Designing a minibinder against a HigA family antidote protein

The site on this HigA family addiction module antidote protein, from Lactobacillales, poses a mixed chemical problem. Its largely helical surface interleaves greasy side chains with charges and amides, so a binder must cover hydrocarbon without stranding polar groups. All structures and outcomes here are computed, with each predicted complex judged at its interface, and none is measured.

Target sequence: MLHRENKIKEYHTSSAADLLKEVMDYYDITQKDLAARIGVSQKNISDILNRKRFLTEVLALRIEKIMGISSKLLLALDSNYKLNLAKANINN

Starting binder: DEPWPSIDRRALHKLMVRFYYRFIEDVERFLKDDDSLDPETKALIKQVIKEFEEELKKFEEEEQ

Modelled complex:
Amino acid sequence: MLHRENKIKEYHTSSAADLLKEVMDYYDITQKDLAARIGVSQKNISDILNRKRFLTEVLALRIEKIMGISSKLLLALDSNYKLNLAKANINN
Amino acid sequence: DEPWPSIDRRALHKLMVRFYYRFIEDVERFLKDDDSLDPETKALIKQVIKEFEEELKKFEEEEQ
């Protein structure tokens, strides 16, 4: 009876960090390079990639201007990710 | 400042398409599972899905 819902399937709600990681990996962009181009600290980028913080609108627009990734998509991914986290916390 | 010169748009678009699909699937599942949403909120969410589907079509036209 516990098999359906008690082990949260380890998925698959993507966040902006996941999209950023895939783009950075594909183009060999380091966290240091990204931080320098966007004008934030390397710590800030690391925190975003590890989901310790999420993108602000200003930062998402900077990423779009510099990398071409849709800022609307980035913010939507983060909003959906945070919603799913909140839903998991409410159920506990 | 200037765009990153090594990022070409074709490969970037393919990466973004995968995430558009993931987002759309998640939001459609949310709409199906939550009956407490008022009709106006449901309509706004469906409009967001449509806008993302239209962006997705632009990327997929090259596959035709």

The binder presents an N-terminal loop and two helices. Each mutant is made from, and compared with, the best design at that point, the incumbent. Substitutions are always in the binder.

1. I to W at position 7, M to L at 16 and E to S at 55 together score below the incumbent. In the loop, W7 reaches target V23 but gives up I29, while L16 on the first helix trades target S70 and L73 for L19. Binder W4 also loses its backbone hydrogen bond to target I66, so the bulkier ring may disturb the loop.

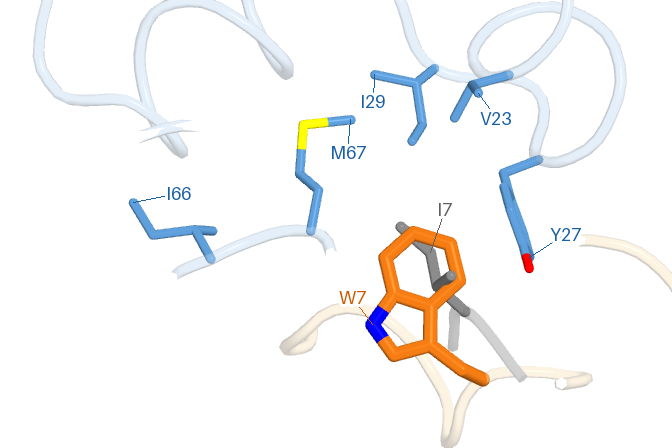
I to W at position 7 near target V23, Y27, I29 and M67, with the old side chain gray, the new one orange and target residues blue. Only one of the repeated predictions is pictured each time, with dashes for its possible hydrogen bonds; some don't hold up in repeat predictions, and the text doesn't count them.

2. With F to W at position 19, R to L at 22 and F to D at 52, the mutant is predicted to bind more weakly. W19 keeps the phenylalanine's neighbours and adds a hydrogen bond to target E22. On the second helix, however, D52 abandons target K72, L73 and A76. That lost cover is a plausible cost, though it is not isolated.

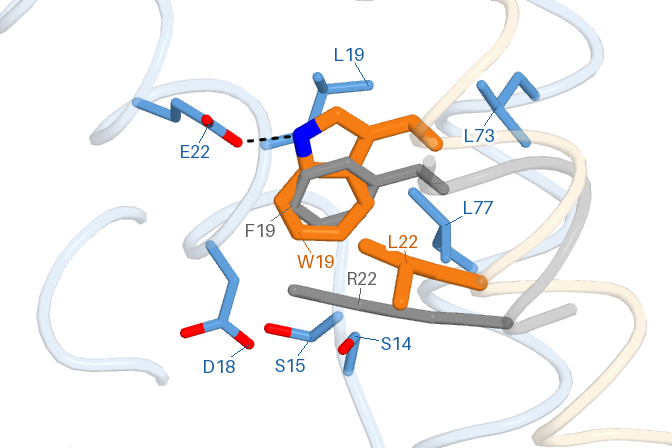
F to W at position 19 and R to L at 22, with target S14, D18, L19, E22 and L77.

3. Combining I to V at position 7, M to F at 16 and R to L at 22 is predicted to be harmful. The shorter V7 misses target I29, and F16, like leucine before it, leaves target S70 and L73 for L19. Methionine's flexible chain may fit better, although neither replacement comes alone.

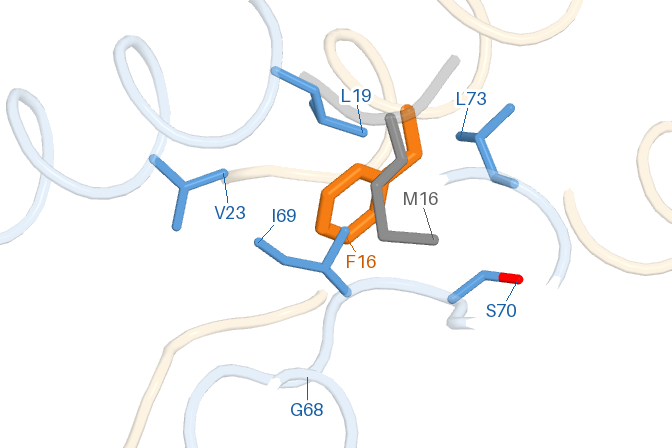
M to F at position 16, with target L19, I69, S70 and L73.

4. S to G at position 6, F to R at 19 and E to I at 63 give what is expected to be a weaker binder. R19 forms a salt bridge with target E22 and hydrogen bonds to S14 and D18, but loses L77. Positions 6 and 63 contribute little contact either way, so the new polar bonds may be poor payment for the ring.

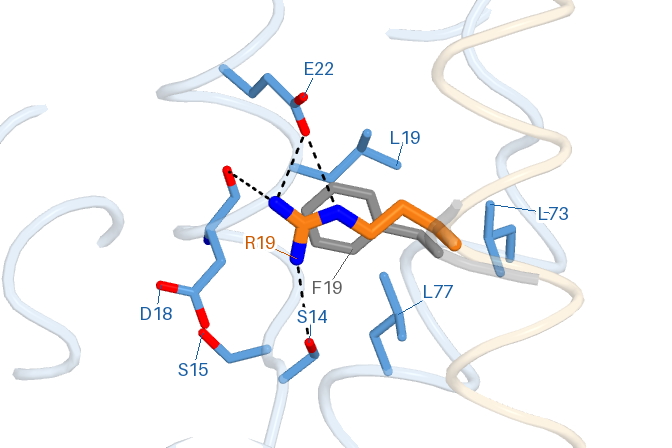
F to R at position 19, with target S14, D18, L19, E22 and L77.

5. P to A at position 3, L to I at 15 and I to V at 24 are predicted to be harmless, scoring about level with the incumbent, which stays. The backbone of A3 hydrogen-bonds to target R37, and I15 retains target V23 and Y26 while losing E22. Position 24 lies outside the interface.

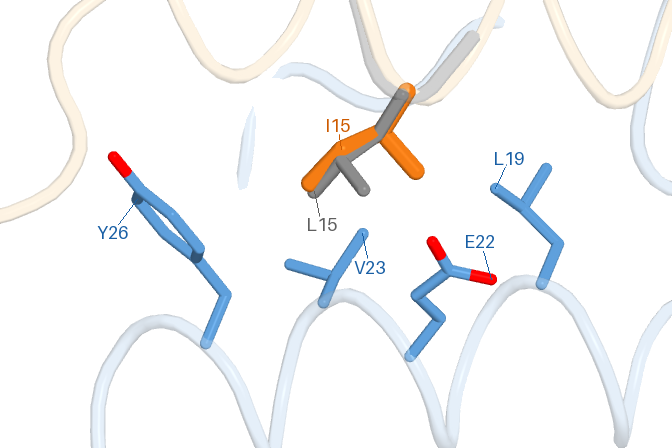
L to I at position 15, with target L19, E22, V23 and Y26.

6. F to D at position 19, alone, scores far below the incumbent. The ring had lain against target S14, D18, L19, E22 and L77; with aspartate, the complex cannot be modelled with confidence. A carboxylate probably both uncovers the leucines and repels the two acids.

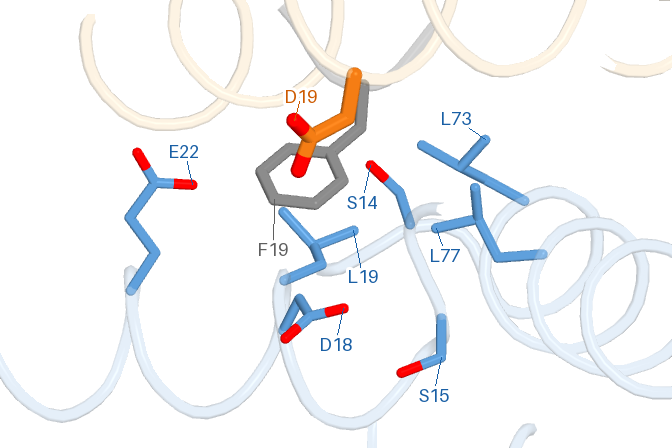
F to D at position 19, with target D18, L19, E22 and L77.

7. Weaker binding is predicted for P to V at position 3, F to S at 19 and F to T at 23. V3 only grazes the target, as proline did. S19 keeps just target L19, and T23 keeps L77 but loses A76 and N80. These small side chains seem unable to span the surface that the two rings covered.

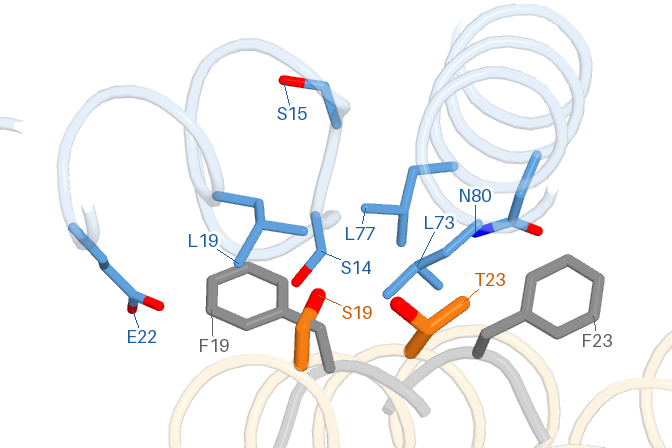
F to S at position 19 and F to T at 23, with target L19, E22, L77 and N80.

8. The mutant with I to A at position 7, R to Y at 18 and R to P at 22 scores below the incumbent. A7 falls short of target Y27, I29 and M67, and Y18 forfeits the salt bridge to target E22. Proline may also strain the first helix, so the blame cannot be apportioned.

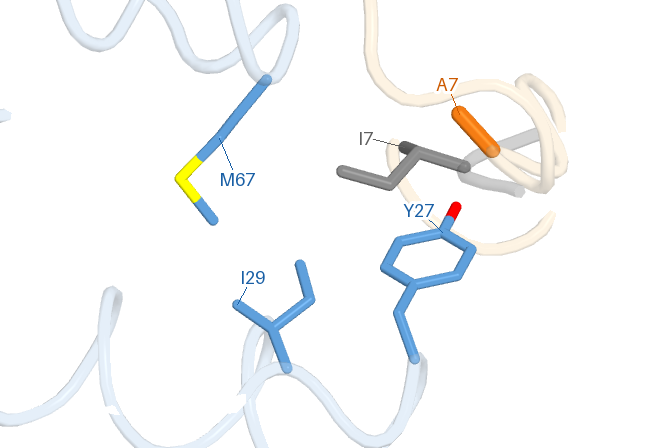
I to A at position 7, with target Y27, I29 and M67.

9. F to Q at position 30 is predicted to bind much more tightly and becomes the incumbent. Near the end of the first helix, the ring had rested against target L83 and K87. Glutamine instead hydrogen-bonds to target N80, N84 and K87, and binder D26 gains a bond to N84. An amide both donates and accepts hydrogen bonds, which probably suits this polar stretch.

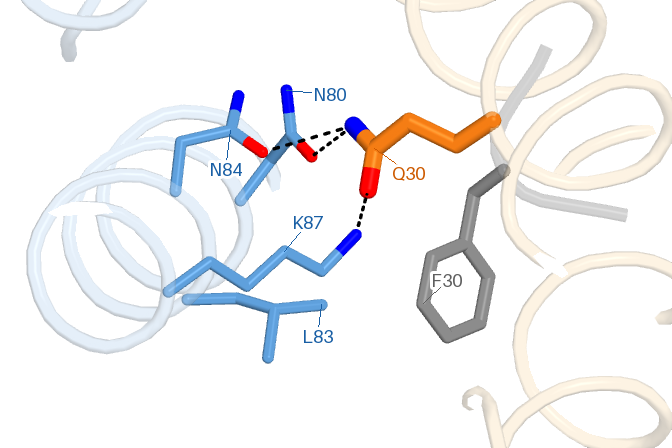
F to Q at position 30, with target N80, L83, N84 and K87.

10. E to L at position 55 is predicted to be very harmful. The glutamate has no lasting target contact in the incumbent, and leucine merely brushes target K72. Binder L15 loses target Y26, and binder M16 loses target L73. Removing a negative charge near the lysine may matter, but the contacts do not explain so large a drop.

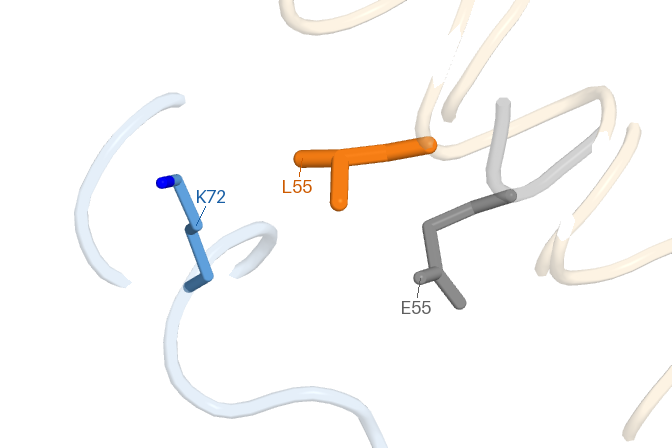
E to L at position 55, with target K72.

11. W to D at position 4 is expected to make a far weaker binder. Tryptophan had nestled among target I29, D33, L34, R37, I66 and M67, with a backbone hydrogen bond to I66. Aspartate holds none of these, suggesting that the broad indole anchors the loop in a largely hydrophobic pocket.

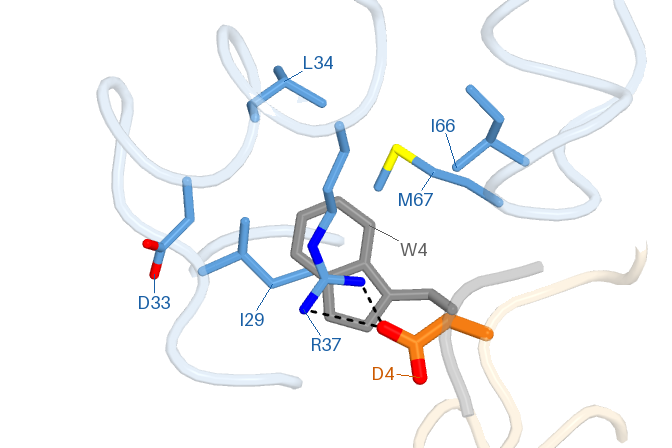
W to D at position 4, with target I29, D33, L34, R37, I66 and M67.

12. A to I at position 11, L to F at 15 and R to S at 18 score far below the incumbent. I11 and F15 still meet target Y26, but S18 loses the salt bridge to target E22, and binder L12 loses its backbone hydrogen bond to target Y27. Crowding and the missing charge could each contribute.

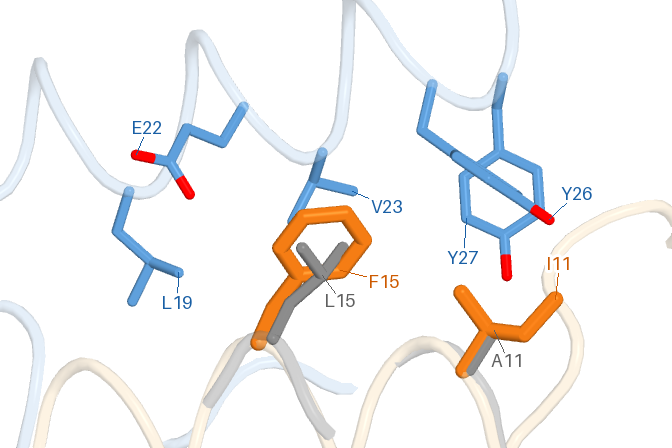
L to F at position 15 and A to I at 11, with target E22, V23, Y26 and Y27.

13. P to Y at position 3, D to E at 26 and L to S at 44 are predicted to be helpful, and all pass into the new incumbent. Proline's backbone bond to target R37 gives way to a tyrosine lying against target I66 and M67 and hydrogen-bonding to the M67 backbone. E26 loses the aspartate's bonds to target N80 and N84, and S44 is off the interface. Tyrosine is the likeliest contributor, but no mutant isolates it.

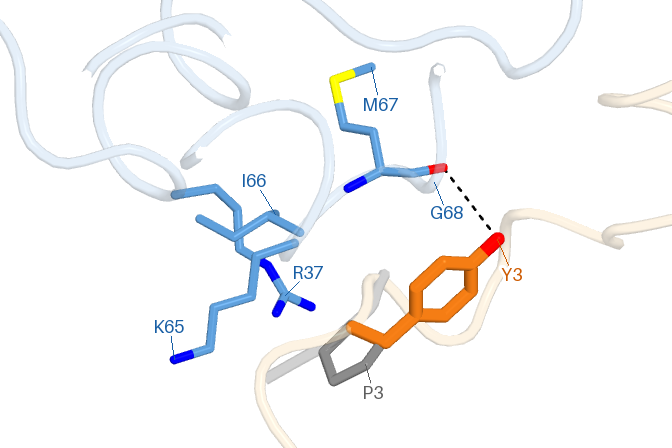
P to Y at position 3, with target R37, I66 and M67.

14. With F to Q at position 19, binding is predicted to weaken. Glutamine touches target L19 and hydrogen-bonds to E22, but lets go of S14, D18 and L77. The exchange that suited position 30 apparently sacrifices too much nonpolar cover here.

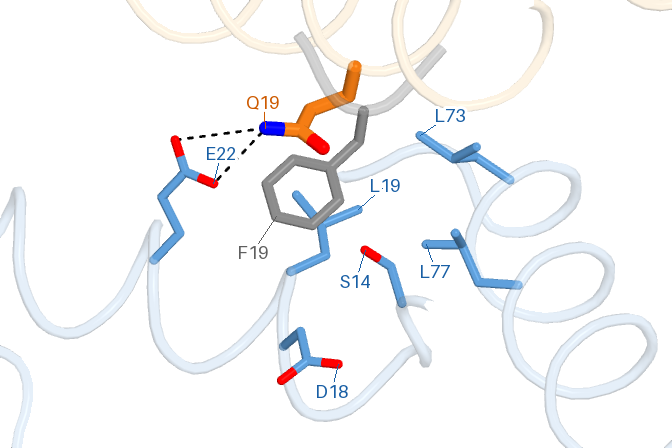
F to Q at position 19, with target S14, D18, L19, E22 and L77.

15. W to D at position 4, F to Q at 19 and T to S at 41 are predicted to bind far more weakly. This time D4 forms a salt bridge with target R37 and keeps the backbone bond to I66, yet the hydrophobic pocket goes unfilled. Q19 again misses target L77, and position 41 makes no lasting contact. Polar bonds seem not to replace the two rings.

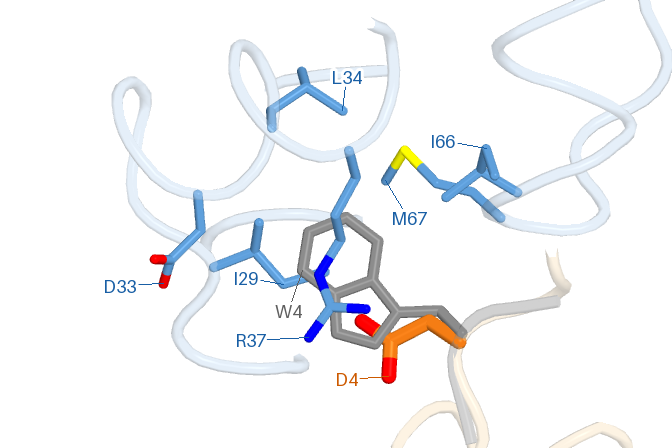
W to D at position 4, with target I29, L34, R37, I66 and M67.

16. R to Y at position 22 is predicted to be neutral, and the incumbent stays. The arginine, by now salt-bridged to target E22, yields to a ring that touches target S14 and L77 and hydrogen-bonds to the S14 backbone. The gains and losses appear to cancel.

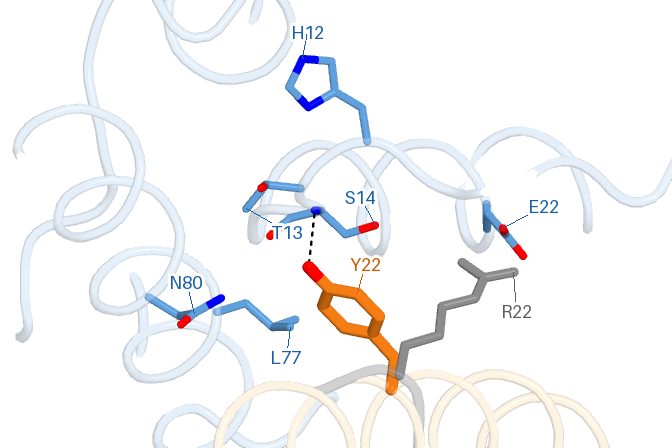
R to Y at position 22, with target S14, E22 and L77.

17. F to Y at position 52 scores far below the incumbent. Tyrosine keeps target K72 and A76 and hydrogen-bonds to the K72 backbone, but loses L73. Farther away, binder E2 and Y3 lose hydrogen bonds to the target. Accommodating the hydroxyl may shift the whole binder.

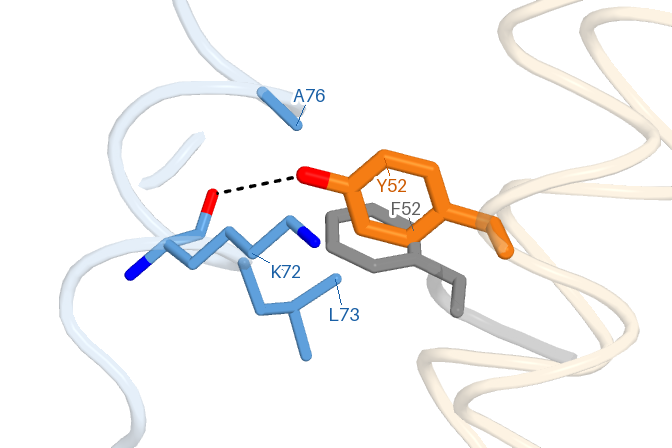
F to Y at position 52, with target K72, L73 and A76.

The best design overall is mutant 13, carrying Y3, E26, Q30 and S44. It scores far above the start, and its interface is predicted with confidence.

Final binder: DEYWPSIDRRALHKLMVRFYYRFIEEVERQLKDDDSLDPETKASIKQVIKEFEEELKKFEEEEQ

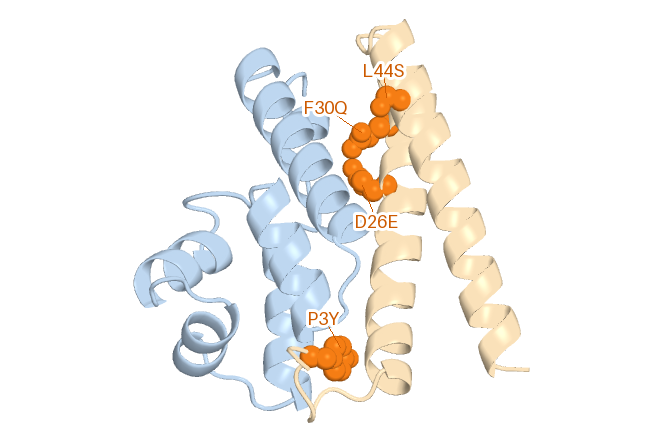
The final complex, with the target pale blue, the binder pale orange and side chains that differ from the start as orange spheres.

For this target, the predictions favor a hydrophobic core with polar partners at its edge. In the binder's loop, they favor W4 in the pocket around target I29, L34, I66 and M67, probably supported by Y3 and I7. On the helices, they favor F19 across target L19 and L77, F52 against target L73, and glutamine at 30 facing target N80 and N84. Binder M16, F23, the compact A11 and L15, and R18 paired with target E22 look worth keeping, though the evidence comes only from combined substitutions. Position 22 accepts arginine or tyrosine. The predictions argue against aspartate at 4, polar or charged residues at 19, leucine at 55 and an added hydroxyl at 52, where a new hydrogen bond does not appear to repay the lost fit.